# Shaping a minibinder for a cyanobacterial nucleotidyl transferase domain

The target, a polymerase nucleotidyl transferase domain-containing protein from Cyanobacteriota: MLPLLEQHQPAIAELCKQHGVDRLYVFGSVLRPDYRPGLSDLDFLVDFQPMSPVRKAHAFFGMRDALNHLLCADVDLVMLGAVRNPIIAREIAATRQQIYGA

The starting binder, 88 residues long: MSREKARRLRELIEELEEARRRGEDPREAIIRIIRRFLELMDEEERRIAREAYEKFRQFMADMTDEELFEVVRMFLEDVIRAIRRRLR

This is the structural model for those sequences.
Amino acid sequence: MLPLLEQHQPAIAELCKQHGVDRLYVFGSVLRPDYRPGLSDLDFLVDFQPMSPVRKAHAFFGMRDALNHLLCADVDLVMLGAVRNPIIAREIAATRQQIYGA
Amino acid sequence: MSREKARRLRELIEELEEARRRGEDPREAIIRIIRRFLELMDEEERRIAREAYEKFRQFMADMTDEELFEVVRMFLEDVIRAIRRRLR
Repeated sequence: MLPLLEQHQPAIAELCKQHGVDRLYVFGSVLRPDYRPGLSDLDFLVDFQPMSPVRKAHAFFGMRDALNHLLCADVDLVMLGAVRNPIIAREIAATRQQIYGA
Repeated sequence: MSREKARRLRELIEELEEARRRGEDPREAIIRIIRRFLELMDEEERRIAREAYEKFRQFMADMTDEELFEVVRMFLEDVIRAIRRRLR
């Protein structure tokens, strides 16, 4: 796991709890040797506890903004199952690393 | 984005809130406000707005009128923020 994410793990867990996150994963360039701090986005997959669409929208954008603030990085947050390209979806599923939830 | 353009865009967001308070038909109000929002934008700004829309549209199904106003307001605010961050 990227040292930045490990350093902030307790704060990330607290944000997940506050926003009703069920599971959070990291994927993409942060897991690869070609990651460029400050230049690359941090890519997260999120799944939320059951909630209304409006509550989920608030949670989604609130979580994205909170992670951006906490990590001082551009954050791209993606709903679990929102990736439509099946080749890309399979690659993400095979390489992602869970950082919150059970 | 100039301070004047940002102010005009935020005025449109306030107009959307006023339409909600007046009980205006959400479809009519939202279409009117989004059209005027896009008229103030150049092509690069419109591209950023389309990216933001793709994230927001997944939440918009089966919403009440009140919920639709709220999510559209969130979307428009996110567009302004995204443009300022990416296009300084």

The target's site centers on a helical stretch from Pro53 to Asn68, with a hydrophobic patch around Phe60 and Phe61 and the charged Arg64 and Asp65 beside it. Nearby lie Asp74 and a strand from Asp76 to Met79. The binder presents its third and fourth helices.

All structures and outcomes here are a model's predictions, plausible but untested. Each candidate is built from the best binder so far, the working design.

## Candidate 1

The binder's swaps are lysine 55 to isoleucine, phenylalanine 59 to tyrosine and alanine 61 to glycine. Lys55 bonds to target Asp76 and the Leu77 backbone, Phe59 sits in the hydrophobic patch, and Ala61 grazes target Pro53.

Together they are predicted to be very detrimental to binding. No reliable pose emerges. Isoleucine cannot make lysine's polar bonds, though any of the swaps could be responsible.

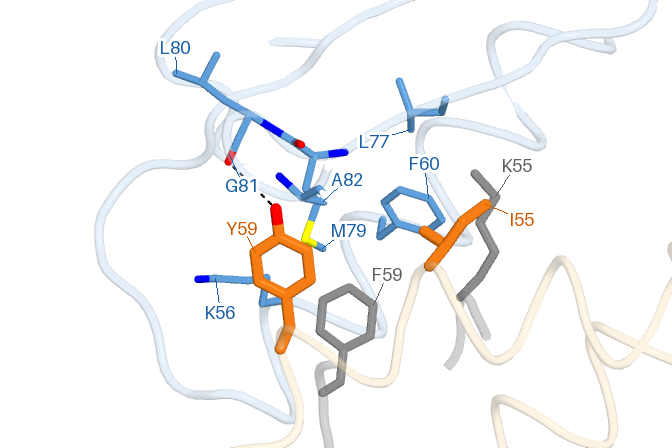
Phenylalanine 59 to tyrosine and lysine 55 to isoleucine near target Lys56, Phe60 and Leu77, with old side chains gray, new ones orange and target residues blue. Throughout, dashed lines are the polar contacts of just the one model drawn; only those that persist from model to model count as bonds in the text.

## Candidate 2

Phenylalanine 56 goes to alanine, glutamate 70 to aspartate and aspartate 78 to alanine. The originals respectively touch target Phe61, hydrogen-bond to His58 and form a salt bridge with Arg64.

This binder should bind far less avidly than the working design. Its placement is uncertain, and the effects of the shortened side chains cannot be separated.

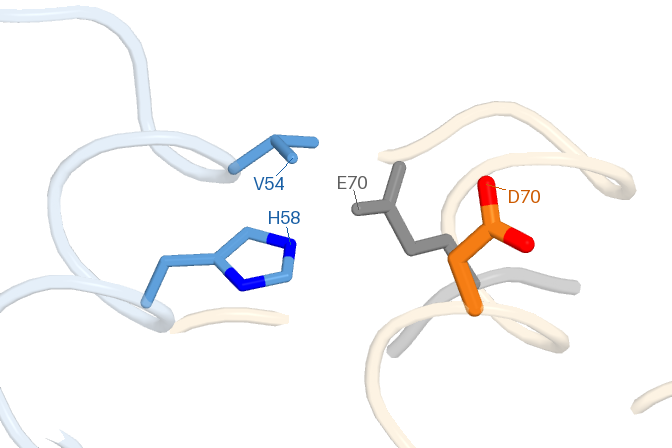
Glutamate 70 to aspartate, beside target Val54 and His58.

## Candidate 3

Here phenylalanine 59 goes to isoleucine, valine 71 to serine and arginine 85 to leucine. Phe59 fills the patch, Val71 brushes target Val54 and Ala57, and Arg85 pairs with target Asp74.

The swaps make for a much worse predicted binder, with no dependable pose. Losing both an aromatic ring and a charge pair may contribute.

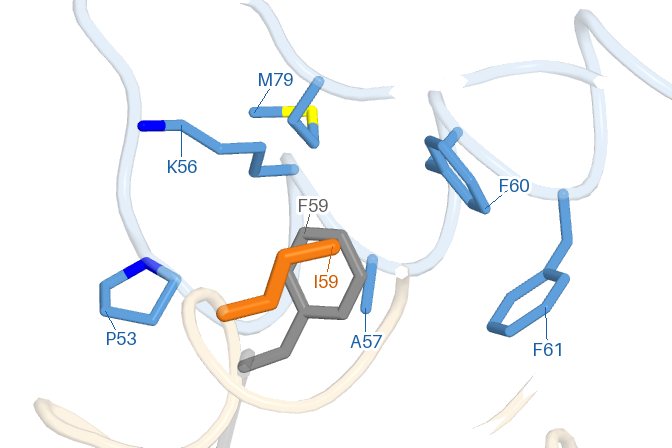
Phenylalanine 59 to isoleucine, among target Ala57, Phe60, Phe61 and Met79.

## Candidate 4

The swaps are glutamine 58 to lysine, methionine 74 to asparagine and aspartate 78 to glutamate. Gln58 skims target Phe60, Met74 rests on target Ala57 and His58, and Asp78 pairs with target Arg64.

Against the working design, this variant ranks far lower for predicted binding. The model cannot place it confidently. Polar asparagine may suit methionine's niche poorly.

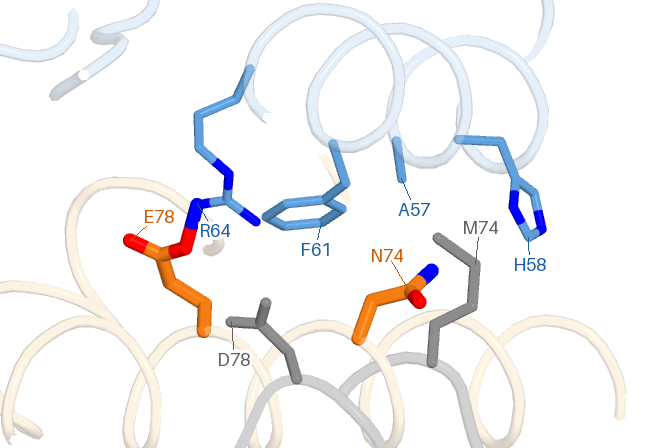
Methionine 74 to asparagine and aspartate 78 to glutamate, near target Ala57, His58 and Arg64.

## Candidate 5

Phenylalanine 56 goes to glutamine, phenylalanine 59 to tyrosine and glutamate 70 to aspartate. Both rings touch target Phe61, and Glu70 bonds to target His58.

The combination is predicted to harm binding severely. No trustworthy pose results, perhaps because polar groups now face a greasy surface.

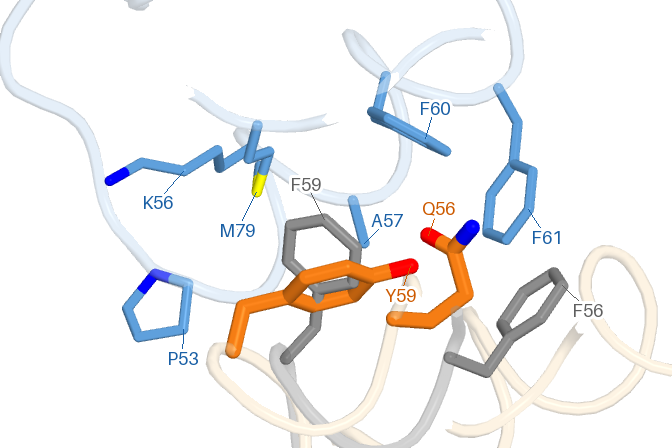
Phenylalanine 59 to tyrosine and phenylalanine 56 to glutamine, near target Phe60, Phe61 and Met79.

## Candidate 6

This binder takes alanine 52 to aspartate, methionine 60 to alanine and aspartate 65 to glutamate. None of the originals touches the target steadily.

It should bind more avidly, and it becomes the working design. Asp52 forms a salt bridge with target Arg64, while Ala60 and Glu65 make no steady contact. Binder Asp62 also settles on target Pro53, and Met74 on target Phe61. The new charge pair is a likely explanation, though it is not tested alone.

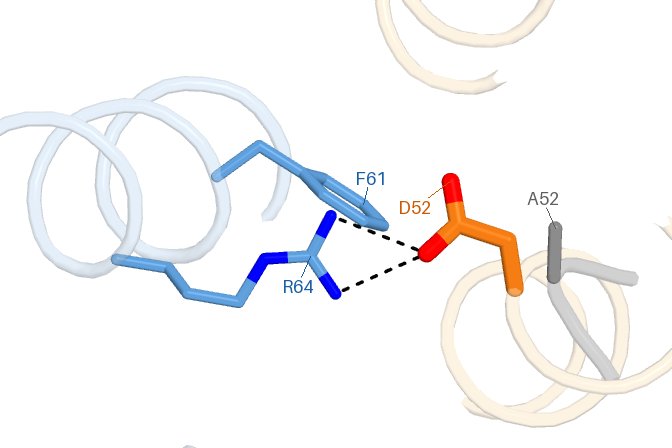
Alanine 52 to aspartate, beside target Phe61 and Arg64.

## Candidate 7

Methionine 41 goes to leucine, aspartate 52 to glutamine and methionine 74 to isoleucine. Met41 has no steady target contact, Asp52 pairs with target Arg64, and Met74 lies against target Ala57, His58 and Phe61.

The result is a far worse binder in the model. Neutral Gln52 only grazes Arg64, Ile74 leaves Ala57, and binder Lys55 loses its backbone hydrogen bond. Lost charge and altered packing probably both matter.

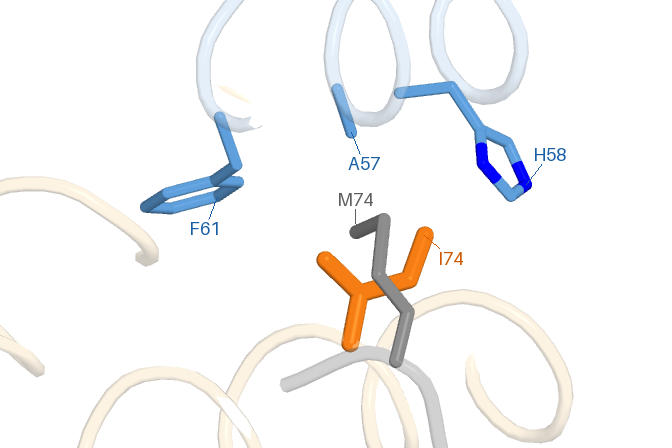
Methionine 74 to isoleucine, against target Ala57, His58 and Phe61.

## Candidate 8

The swaps are aspartate 52 to tyrosine, valine 71 to alanine and arginine 81 to phenylalanine. The originals meet target Arg64, Val54 and Asp65, respectively.

This variant ranks well below the working design for predicted binding. Its pose is unresolved, plausibly because aromatic rings cannot replace the salt bridges.

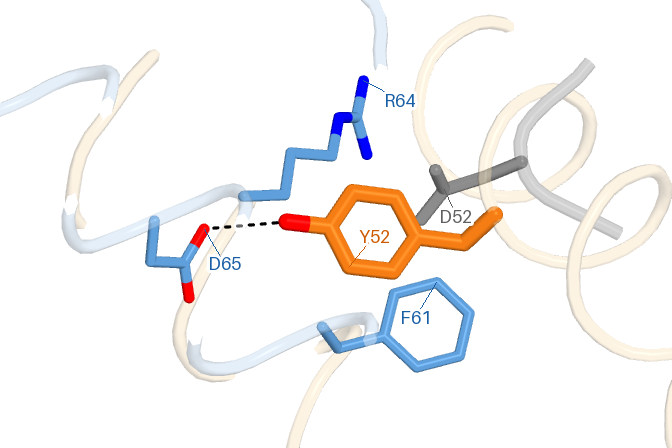
Aspartate 52 to tyrosine, near target Phe61, Arg64 and Asp65.

## Candidate 9

The only swap is arginine 81 to methionine, at the binder's salt bridge with target Asp65.

It is predicted to be strongly detrimental. Met81 finds no steady partner, and binder Met74 slips off target Phe61. Methionine is long but uncharged, so the positive charge appears to be what counts.

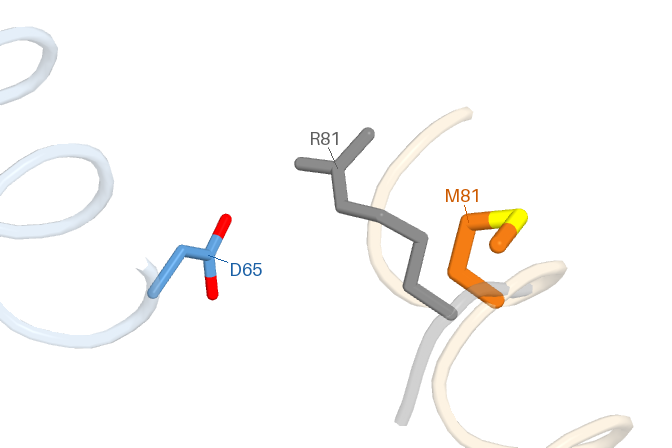
Arginine 81 to methionine, opposite target Asp65.

## Candidate 10

Methionine 63 goes to phenylalanine. This binder loop residue leans on target Pro53 and Val54.

The variant should bind much less avidly, and it has no convincing pose. A rigid ring may not fit where a flexible chain does.

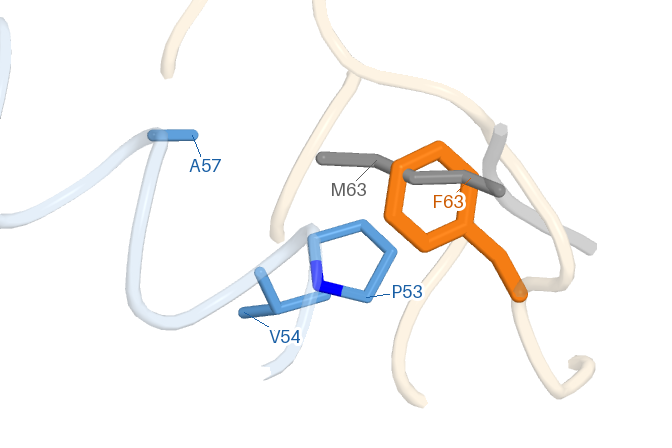
Methionine 63 to phenylalanine, by target Pro53, Val54 and Ala57.

## Candidate 11

Aspartate 52 goes to threonine, methionine 63 to asparagine and aspartate 78 to asparagine. Both aspartates pair with target Arg64, Asp78 also lies near target Phe61 and Asp65, and Met63 covers target Pro53 and Val54.

These swaps make for a much poorer predicted binder. Thr52 loses contact, Asn63 only brushes its partners, and Asn78 keeps Phe61 and hydrogen-bonds to Arg64. Leaving Arg64 without an acidic partner while thinning the loop's packing may explain the loss.

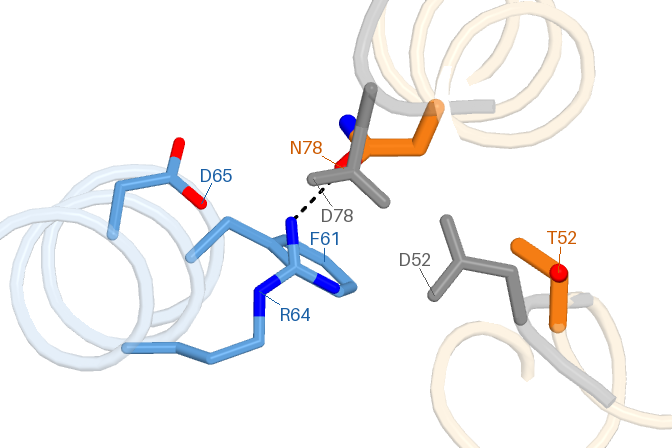
Aspartate 78 to asparagine and aspartate 52 to threonine, around target Phe61, Arg64 and Asp65.

## Candidate 12

Arginine 85 goes to asparagine. In the working design it pairs with target Asp74 and rests on target Asn68, close to the like-charged Arg64.

The variant ranks far lower for predicted binding. Asn85 makes no steady contact, and binder Arg81 and Lys55 lose their bonds to target Asp65 and Leu77. Arginine's reach and charge probably help seat the whole interface.

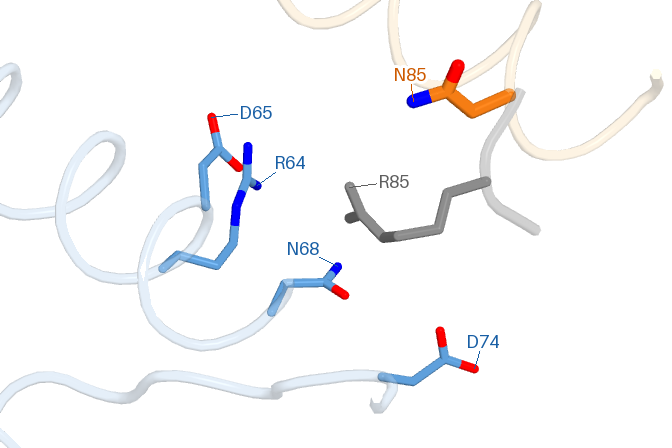
Arginine 85 to asparagine, near target Arg64, Asn68 and Asp74.

## Candidate 13

The swaps are lysine 55 to arginine, phenylalanine 59 to lysine and methionine 63 to lysine. Lys55 engages the target's strand, Phe59 its patch, and Met63 its Pro53 and Val54.

The set is predicted to damage binding badly, and no credible pose appears. Burying charges against hydrophobic residues is a likely cost.

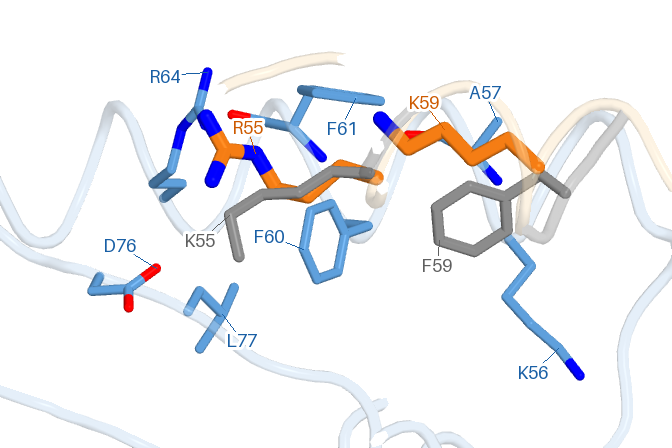
Phenylalanine 59 to lysine and lysine 55 to arginine, overlaid on the earlier pose near target Phe60, Phe61 and Asp76.

## Candidate 14

Glutamate 67 goes to isoleucine, valine 71 to threonine and arginine 85 to glutamate. Glu67 and Val71 touch target Val54, while Arg85 pairs with target Asp74.

This binder should bind far less avidly. Its pose is uncertain, but Glu85 could be repelled by Asp74.

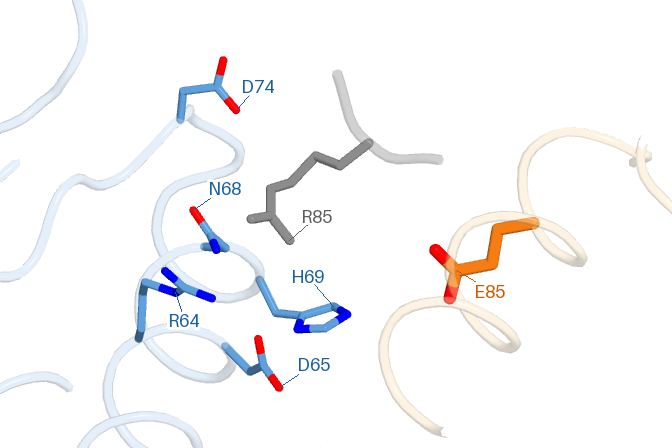
Arginine 85 to glutamate, overlaid on the earlier pose near target Arg64, Asn68 and Asp74.

## Candidate 15

Here lysine 55 goes to tryptophan, glutamate 67 to arginine and arginine 85 to isoleucine. The originals meet target Asp76, Val54 and Asp74, respectively.

The model predicts a much worse binder and cannot settle on a pose. Both target aspartates lose their positive partners, which may be why.

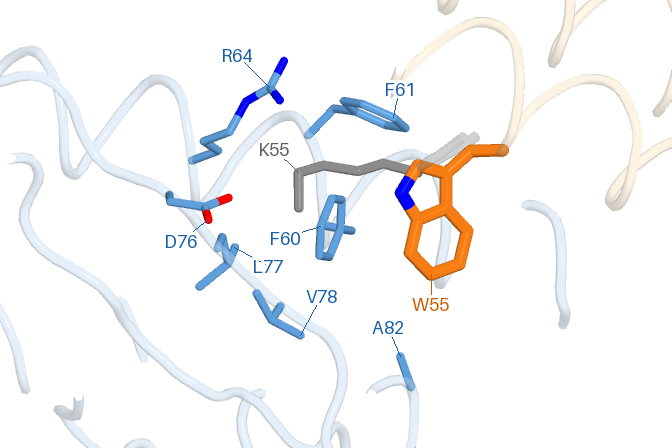
Lysine 55 to tryptophan, overlaid on the earlier pose near target Phe60, Asp76 and Leu77.

## Candidate 16

Methionine 74 to isoleucine now comes alone. Met74 touches target Ala57, His58 and Phe61.

The variant ranks far below the working design for predicted binding. Ile74 keeps those partners, so its own contacts do not explain the drop. Elsewhere, binder Lys55, Asp62 and Met63 lose their holds on target Leu77, Pro53 and Val54, suggesting that the branched side chain shifts the binder.

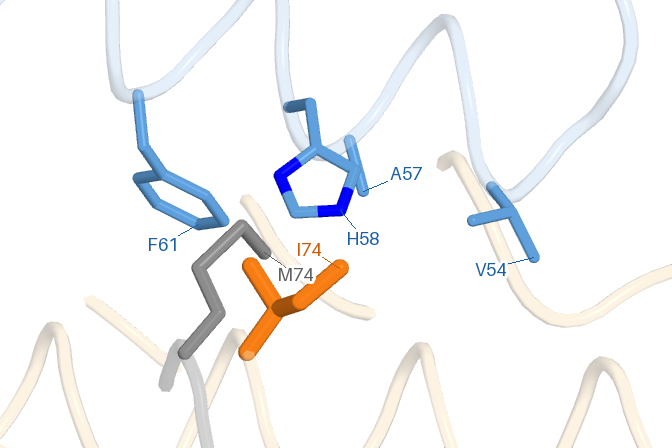
Methionine 74 to isoleucine, among target Val54, Ala57, His58 and Phe61.

## Candidate 17

Aspartate 78 goes to alanine. Asp78 touches target Phe61 and pairs with target Arg64, but sits near the like-charged Asp65.

This swap is predicted to benefit binding and is carried into the working design. Ala78 stays on Phe61, and binder Asp52 and Phe75 join it as Phe59 lets go of that ring. With Asp52 already serving Arg64, relieving the repulsion probably outweighs the lost salt bridge. Candidate 2 has this swap too, but with other changes and without Asp52.

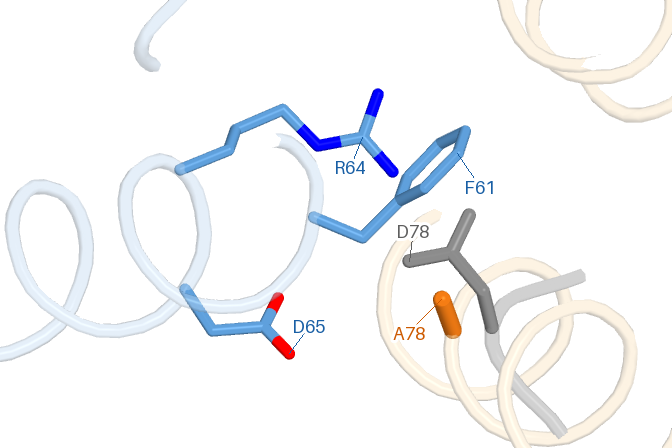
Aspartate 78 to alanine, beside target Phe61, Arg64 and Asp65.

## Candidate 18

Phenylalanine 56 goes to alanine. The binder's ring lies against target Phe61.

This variant should bind much less avidly than the working design. Ala56 still touches Phe61, but binder Phe75 and Ala78 no longer do. The large ring seems to hold this cluster together.

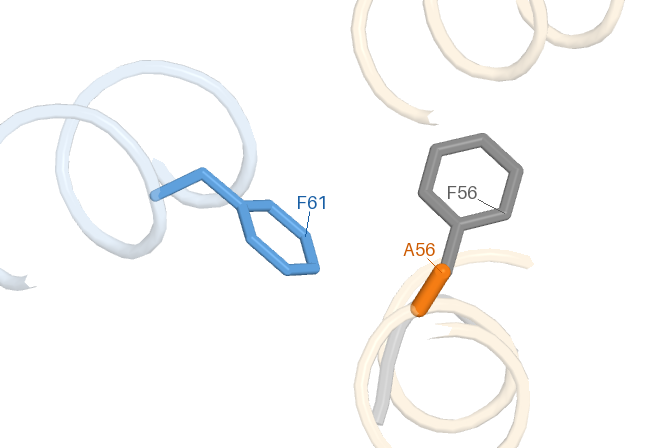
Phenylalanine 56 to alanine, facing target Phe61.

## What this target wants

The best design is candidate 17: MSREKARRLRELIEELEEARRRGEDPREAIIRIIRRFLELMDEEERRIAREDYEKFRQFAADMTEEELFEVVRMFLEAVIRAIRRRLR

It carries alanine 52 to aspartate, methionine 60 to alanine, aspartate 65 to glutamate and aspartate 78 to alanine. Its modelled interface is confident, and its predicted binding is far better than the starting binder's.

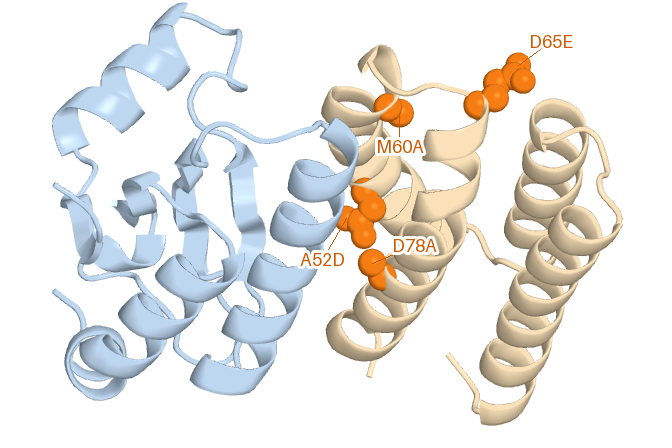
The final complex, with the target pale blue, the binder pale orange and side chains that differ from the start as orange spheres.

The predictions favor a hydrophobic center. Binder Phe56, Met74, Phe75 and a small, neutral Ala78 surround target Phe61, while Phe59 covers target Ala57, Phe60 and Met79. Flexible Met63 suits target Pro53 and Val54.

Around that center they favor matched charges: binder Asp52 for target Arg64, Lys55 for Asp76 and the Leu77 backbone, and Arg81 for Asp65. Arg85 also seems worth keeping, although in the final model it rests on target Asn68 without its earlier salt bridge. The evidence for positions 52, 55 and 59 comes only from combined swaps.

The predictions argue against shrinking binder Phe56, putting a ring at 63 or isoleucine at 74, neutralizing either arginine, or keeping aspartate at 78 once Asp52 is in place.